Designing an antibody Fv against a helix-turn-helix transcriptional regulator

The target is a helix-turn-helix transcriptional regulator from Pyramidobacter piscolens: MLEAKRVFSLRLRKARQAAGMTQRETAEALNMGVRHYQDLEAGRTLSSVGGIMSIADLFDLSTDYLLGRTNHI

The starting Fv, numbered sequentially along its heavy (H:) and light (L:) chains, is: VH: QVQLQQSGAELVKPGASVKLSCTPSGFTITKHLMQWVKQRPEQGLEWIGRINPKVNVVKYDPKFQGKATITADTSSNTAYLQLSSLTSEDTAVYYCASTYWRGYDLGILHYWGQGTTVTVSS VL: DIEMTQSPSSLGVSVGEKVTMSCKSSQNLYDDDDGIIQLAWYQQKPGQSPKLLIYWASIRASGVPDRFTGTGSGTDFTLTISSVKAEDLAVYYCQQSGGEPLTFGAGTKLELK

Predicted starting complex, target first:
């Protein structure tokens, strides 16, 4: 659980950076508050199932990749 | 086969505007950063900026703020560079390039168009 | 901005010689999170657009011959052509992707004697 949270936050940050987006732009694209997004990226909180799916869709990534169940993108 | 097809050469007068296009084949622009690079004769390469067409997020080198406008039209799979208030300093070859942003290929310009020559003359 | 300094500005060589050219960045290009080095090399032959040659400092792009080798880490990078061919006449550019704006070196022009 803690390792999944750390992998998620790291992979979220890398996906955002690769997409050329700021945290604010990403929060807006996900229809969430900037503070909430920043907490996700810092590993301070976990995303809901719906949130994880929205993030996966935004960045064209699998939920398995985001959760560390695979290293294959 | 991936190819980025750019629009044809432009001969324009100072003070005018020009809009260049870049249409890839072999991929959908919503999966890439579409980027623009300026090259003047016997000078280096200058990054102008990029667009993420999926979310319509644009970033510019500050040097090109106000000079360049980067847009994309996902329905035509085409990225655009508009240059305004043209001067002789804008005479250059303009390249589009693409970065596949999945998988941490951050900022690598993997595919390049053939370039569009813009000549600004009075 | 991250400054990229290439040297030499031009190089005269004979076919079959080994060529080494330098690229230095004003900031470390190593990404601790992924272990990648955010440096690429491009080849631009006369009259052509640039072509990706090396990415992540050392990985050859598809179709690039084995004679091209990228090395380096941190701020100091080297492109080596182990045995130059006539078709290697080009300007070689390094480019950093560690920060925006993306920046290029001024290029090293490879010429045959």
């Amino acid at each position: 659980m803690l390792e999944a949270k750390r992998v998620f936050s790291l992979r979220l940050r890398k996906a955002r950076q690769a997409a050329g987006m700021t945290q604010r732009e990403t929060a807006e694209a996900l229809n969430m508050g900037v503070r909430h997004y920043q907490d996700l990226e810092a590993g301070r909180t976990l995303s809901s199932v719906g949130g994880i799916m929205s993030i996966a869709d935004l960045f064209d990534l699998s939920t398995d990749y985001l959760l560390g169940r695979t290293n294959h993108i | 086969q991936v190819q980025l097809q750019q629009s044809g050469a432009e001969l324009v007068k100072p003070g005018a505007s020009v809009k260049l296009s870049c249409t890839p084949s072999g991929f959908t622009i919503t999966k890439h950063l579409m980027q623009w690079v300026k090259q003047r004769p016997e000078q280096g390469l200058e990054w102008i900026g990029r667009i993420n067409p999926k979310v319509n997020v644009v970033k510019y080198d500050p040097k090109f703020q106000g000079k360049a406008t980067i847009t994309a039209d996902t329905s035509s799979n085409t990225a655009y560079l508009q240059l305004s208030s043209l001067t002789s300093e804008d005479t250059a070859v303009y390249y589009c390039a693409s970065t596949y942003w999945r998988g941490y290929d951050l900022g690598i310009l993997h595919y390049w168009g053939q370039g569009t020559t813009v000549t600004v003359s009075s | 901005d991250i400054e990229m300094t290439q040297s030499p500005s031009s190089l005269g060589v004979s076919v079959g010689e080994k060529v080494t050219m330098s690229c230095k960045s004003s900031q470390n290009l190593y990404d601790d999170d992924d272990g990648i080095i955010q440096l690429a090399w491009y080849q631009q032959k006369p009259g052509q657009s640039p072509k990706l040659l090396i990415y992540w400092a050392s990985i050859r792009a598809s179709g690039v011959p084995d004679r091209f080798t990228g090395t380096g880490s941190g701020t100091d990078f080297t492109l080596t052509i182990s045995s130059v061919k006539a078709e290697d006449l080009a300007v070689y550019y390094c480019q950093q992707s560690g920060g925006e704006p993306l920046t290029f070196g001024a290029g090293t022009k490879l010429e045959l004697k």

Every structure and binding outcome here comes from prediction, and none has been measured.

What does H:Tyr104Leu/H:Gly107Lys, in CDR-H3, do to the starting design? The modelled interface improves. H:Tyr104 lies against target Lys14 and Tyr65 and hydrogen-bonds to the latter. Leucine gives up that bond and settles among target Ala15, Leu61, Tyr65 and Ile73, a largely nonpolar patch, while H:Lys107 only grazes target Gln17. Either swap could be responsible, and both carry forward as the parent, the design on which new swaps are made.

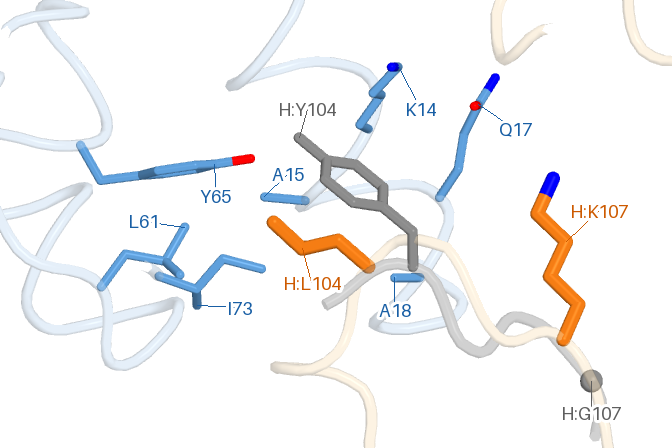
H:Tyr104Leu/H:Gly107Lys near target Gln17, Leu61 and Tyr65, with old side chains gray, new ones orange and target residues blue. In every panel, a dashed line is a polar contact in that particular model; a bond that most other predictions lack is treated as absent in the text.

How does H:Leu33Val/H:Leu104Met, spanning CDR-H1 and CDR-H3, compare? It underperforms badly in silico. In the parent, H:Leu33 rests on target Ala19 and Gly20, and H:Leu104 occupies the nonpolar patch. Valine has a shorter reach and methionine is more flexible, but the candidate cannot be placed reliably on the target, so the cause stays open.

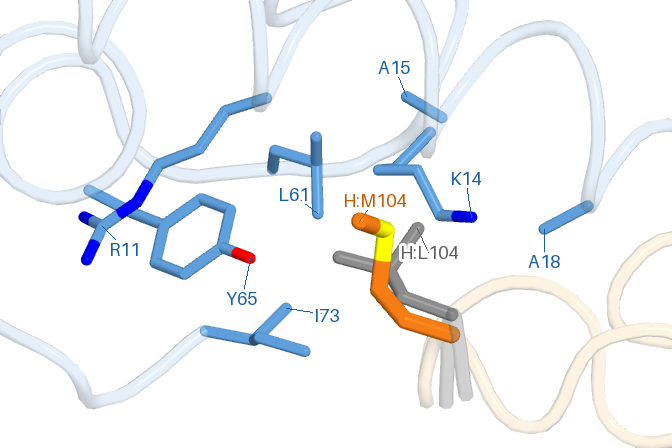
H:Leu104Met among target Ala15, Leu61, Tyr65 and Ile73.

What follows from H:Asn52Tyr/H:Asp105Trp, in CDR-H2 and CDR-H3? The pair is predicted to weaken binding greatly. H:Asn52 hydrogen-bonds to the backbone of target Ala19, and H:Asp105 just brushes target Lys14. No dependable binding arrangement emerges after the swaps. The aromatic rings may crowd the site or cost the backbone bond.

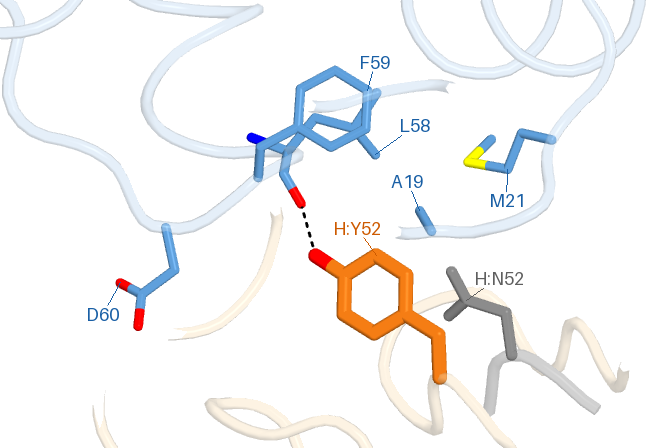
H:Asn52Tyr beside target Ala19, Met21 and Phe59.

How does CDR-H3 respond to H:Arg102Ile/H:Leu104Ile? This candidate is expected to enhance affinity. H:Ile102 still leans on target Asp60, without arginine's backbone hydrogen bond, and H:Ile104 leaves the nonpolar patch to skim target Ala18. Elsewhere, H:Asp105 comes to rest on target Ala18 and L:Asp33 gains a salt bridge to target Lys14, while H:Leu33 loses target Ala19. The beta-branched isoleucines may reseat the loop to its neighbors' benefit. This becomes the parent.

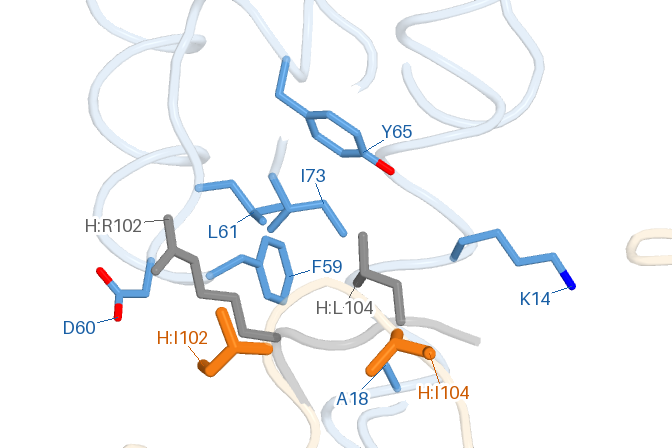
H:Arg102Ile/H:Leu104Ile with target Ala18, Asp60 and Tyr65.

What happens with H:Arg50His/H:Asp105Leu, in CDR-H2 and CDR-H3? The modelled interface deteriorates. H:Arg50 lies against target Gly20 and bonds to its backbone, whereas the shorter histidine hardly reaches it. H:Leu105 does not keep aspartate's contact with target Ala18. H:Lys59 picks up a bond to the target Gly20 backbone and H:Leu33 regains target Ala19, apparently without making up the difference.

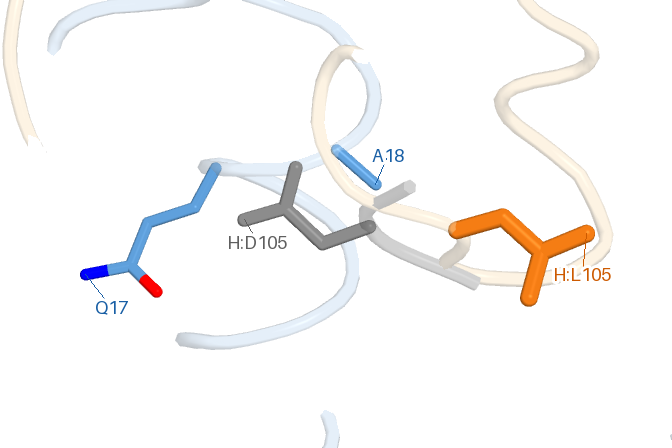
H:Asp105Leu next to target Gln17 and Ala18.

Where does H:Lys54Arg/H:Ile102Arg/L:Asp33Val lead? It is expected to reduce affinity sharply. In CDR-H2, H:Arg54 keeps lysine's bonds to the backbone of target Asp57 and Leu58, and H:Arg102 recovers its backbone bond to target Asp60. In CDR-L1, valine cannot form aspartate's salt bridges to target Arg13 and Lys14, and only grazes Arg13. H:Asp105 also loses target Ala18. These losses may outweigh the recovered bond.

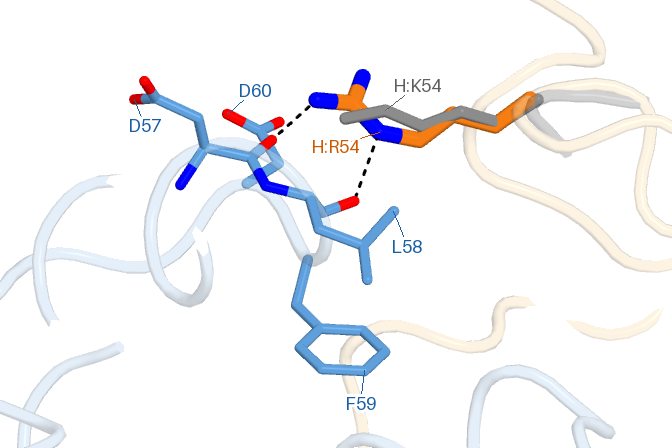
H:Lys54Arg alongside target Asp57 and Leu58.

What about H:Ile102Arg/L:Asp33Val, with H:Lys54 left in place? This also underperforms the parent by a wide margin in silico, so the preceding drop does not require H:Lys54Arg. H:Arg102 forms a salt bridge with target Asp60, while L:Val33 again gives up those with target Arg13 and Lys14. This candidate cannot separate the two effects.

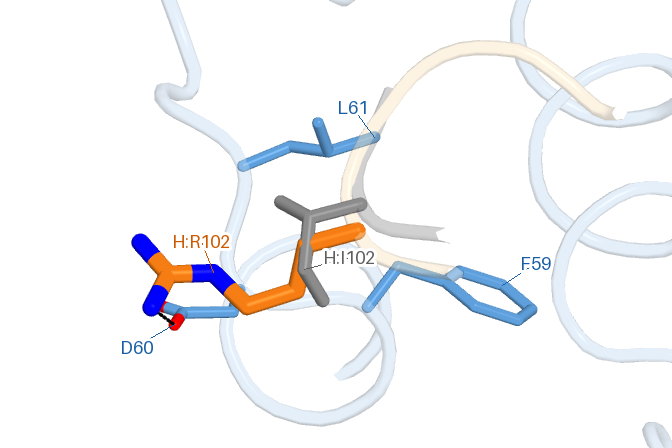
H:Ile102Arg near target Phe59, Asp60 and Leu61.

How does H:Trp101Leu/H:Gly103Ile/L:Asp33Asn fare? The modelled interface deteriorates severely, leaving no trustworthy placement. In the parent's CDR-H3, H:Trp101 covers target Ala18, Ala19 and Phe59, and H:Gly103 lightly meets target Leu61, Tyr65 and Ile73. Leucine offers less surface than tryptophan, isoleucine adds bulk where there is no side chain, and asparagine lacks the charge that pairs with target Arg13 and Lys14. Any of these could contribute.

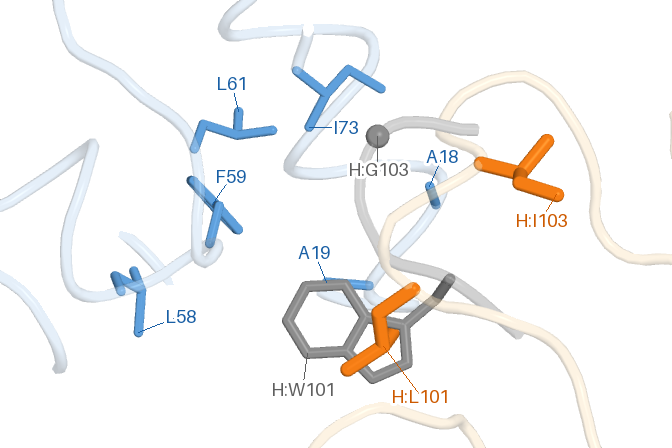
H:Trp101Leu/H:Gly103Ile amid target Ala18, Ala19, Phe59 and Leu61.

What is the effect of H:His110Gln/L:Asp33Val/L:Leu102Trp? The combination is predicted to strengthen binding. L:Val33 trades the salt bridges for packing against target Arg13, whose side chain has a nonpolar stretch that can suit valine. H:Leu33 regains target Ala19, although H:Arg50 loses its hold on target Gly20 and H:Lys54 its bond to target Leu58. Neither H:110 in CDR-H3 nor L:102 in CDR-L3 touches the target consistently, before or after, so any effect of theirs is presumably indirect. The contacts do not fully explain the gain. All three swaps enter the parent.

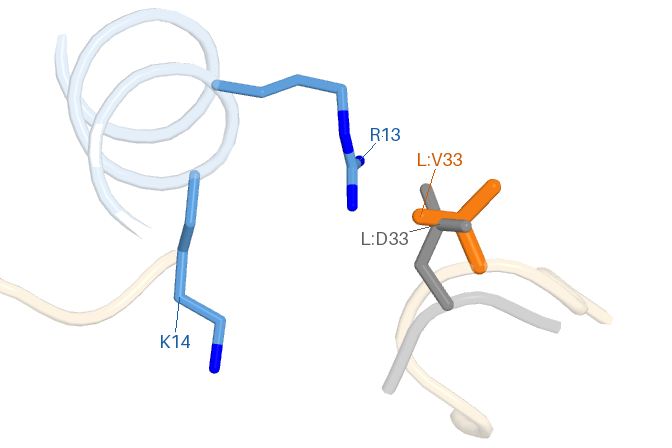
L:Asp33Val beside target Arg13 and Lys14.

What does H:Thr99Val/H:Ile102Arg do in this parent's CDR-H3? It is expected to reduce affinity substantially. Neither residue at H:99 has lasting contact with the target. H:Arg102 adds a salt bridge and a backbone bond to target Asp60 and reaches target Ile73. These favorable-looking contacts leave the result unexplained.

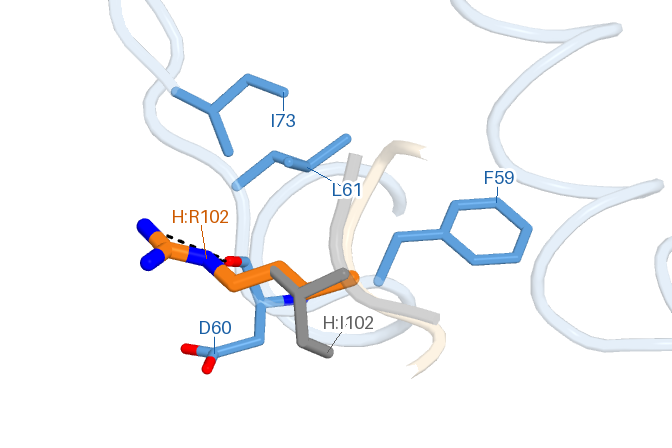
H:Ile102Arg with target Asp60, Leu61 and Ile73.

How does H:Arg50Asn/H:Gly103Val/L:Val33Ile turn out? It underperforms heavily in silico. In the parent, H:Arg50 only brushes target Gly20, H:Gly103 skims target Lys14 and the nonpolar patch, and L:Val33 rests on target Arg13. The candidate yields no reliable complex to compare. Glycine may permit a loop shape that valine resists, though the other swaps could matter too.

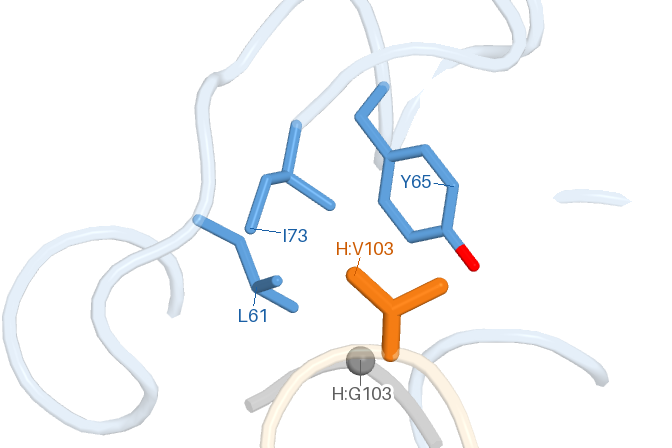
H:Gly103Val near target Leu61, Tyr65 and Ile73.

What comes of H:Lys54Arg/H:Lys59Asp/L:Asp34Arg, in CDR-H2 and CDR-L1? The set is predicted to weaken binding markedly, and its position on the target is uncertain. In the parent, H:Lys54 bonds to the target Asp57 backbone, H:Lys59 forms a salt bridge with target Glu25, and L:Asp34 lightly touches target Arg13, Lys14 and Gln17. Both charge reversals would bring like charges together, making repulsion a plausible cause.

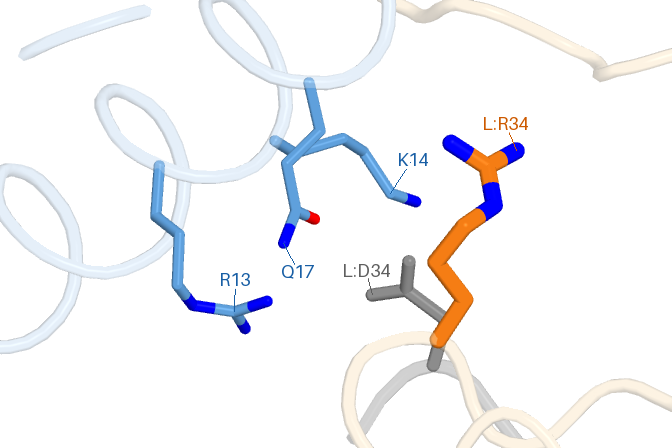
L:Asp34Arg laid onto the parent's pose, with target Arg13, Lys14 and Gln17.

How does H:Thr99Val/H:Ile104Leu compare with the parent? The modelled interface deteriorates greatly. H:Leu104 exchanges a light touch on target Ala18 for packing on target Ala15, Tyr65 and Ile73. H:Arg50 and H:Lys54 recover backbone bonds, while H:Val57 loses target Met21. The contacts do not account for so large a drop. H:Val99 makes no steady contact, yet both candidates carrying it fall far, hinting that threonine supports the loop.

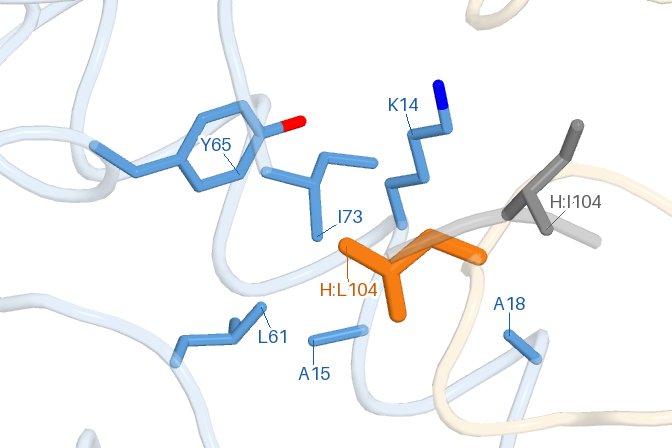
H:Ile104Leu among target Ala15, Ala18, Tyr65 and Ile73.

What do the adjacent swaps H:Ile102Arg/H:Gly103Lys bring? They are expected to reduce affinity considerably. Arginine again adds its salt bridge and backbone bond to target Asp60 and meets target Ile73. H:Lys103 only grazes target Ala18 and Ile73, losing glycine's light contact with target Lys14, Leu61 and Tyr65. A long, charged side chain may fit poorly beside this mostly nonpolar surface.

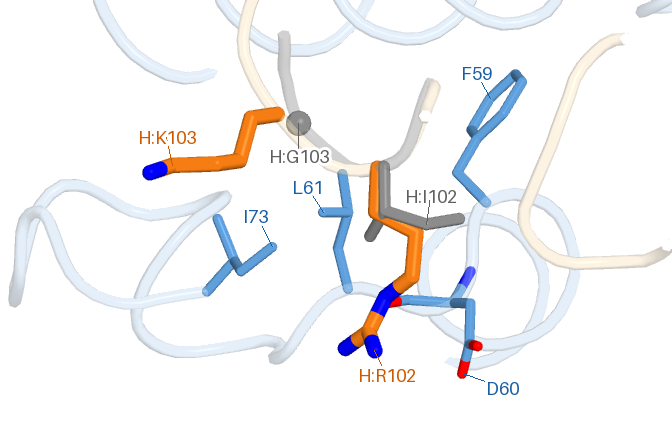
H:Ile102Arg/H:Gly103Lys beside target Asp60, Leu61 and Ile73.

What results from H:Lys54Arg/H:Ile102Arg? The candidate underperforms in silico. H:Arg54 keeps the backbone bond to target Asp57, adds one to target Leu58 and leans on target Asp60. H:Arg102 also engages Asp60, through a salt bridge and a backbone bond, and reaches target Ile73. The added contacts do not explain the decline, though the cost of ordering and desolvating arginines might.

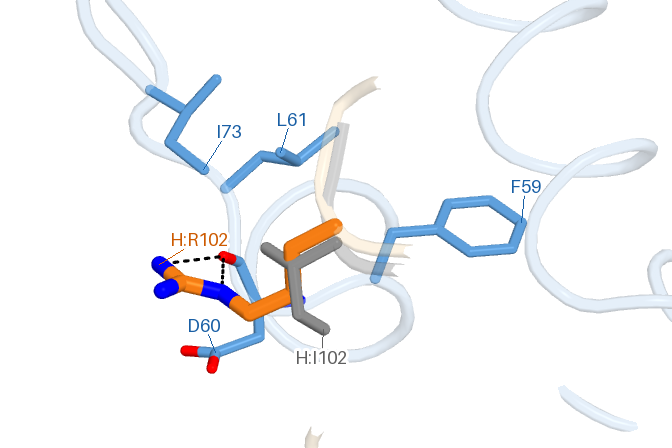
H:Ile102Arg alongside target Phe59, Asp60 and Ile73.

The best design, predicted to bind far better than the start and modelled with a confident interface, carries H:Arg102Ile/H:Tyr104Ile/H:Gly107Lys/H:His110Gln/L:Asp33Val/L:Leu102Trp: VH: QVQLQQSGAELVKPGASVKLSCTPSGFTITKHLMQWVKQRPEQGLEWIGRINPKVNVVKYDPKFQGKATITADTSSNTAYLQLSSLTSEDTAVYYCASTYWIGIDLKILQYWGQGTTVTVSS VL: DIEMTQSPSSLGVSVGEKVTMSCKSSQNLYDDVDGIIQLAWYQQKPGQSPKLLIYWASIRASGVPDRFTGTGSGTDFTLTISSVKAEDLAVYYCQQSGGEPWTFGAGTKLELK

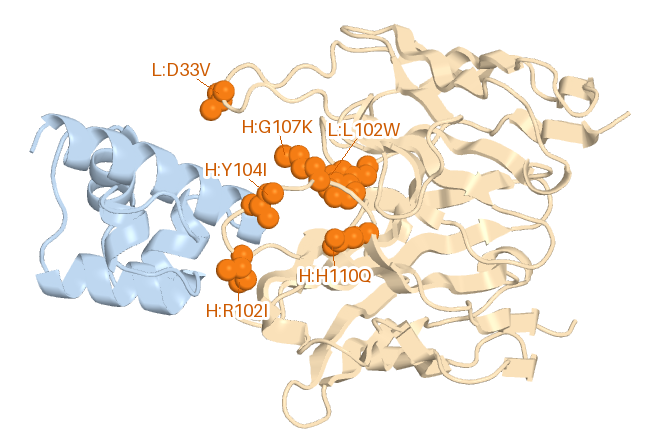
The whole final complex, with the target pale blue, the binder pale orange and side chains that differ from the start as orange spheres.

Against this target, the predictions favor a nonpolar center: a broad aromatic at H:101 over target Ala18, Ala19 and Phe59, leucine at H:33 on target Ala19, and valines at H:55 and H:57 around target Met21. Around it, H:Asn52 and H:Lys54 donate hydrogen bonds to the target backbone, while H:Lys31 and H:Lys59 pair with target Asp60 and Glu25. H:Ile102 rests on target Asp60, H:Asp105 on target Gln17 and Ala18, and L:Val33 on target Arg13.

The predictions also favor keeping H:Thr99 and H:Gly103, pairing isoleucines at H:102 and H:104, and taking L:Val33 together with H:Gln110 and L:Trp102. They disfavor aromatics at H:52 and H:105, charge reversals at H:59 and L:34, and a return to arginine at H:102, however attractive its contacts look. Because every swap is tested alongside others, these preferences are firmer for the combinations than for any single residue.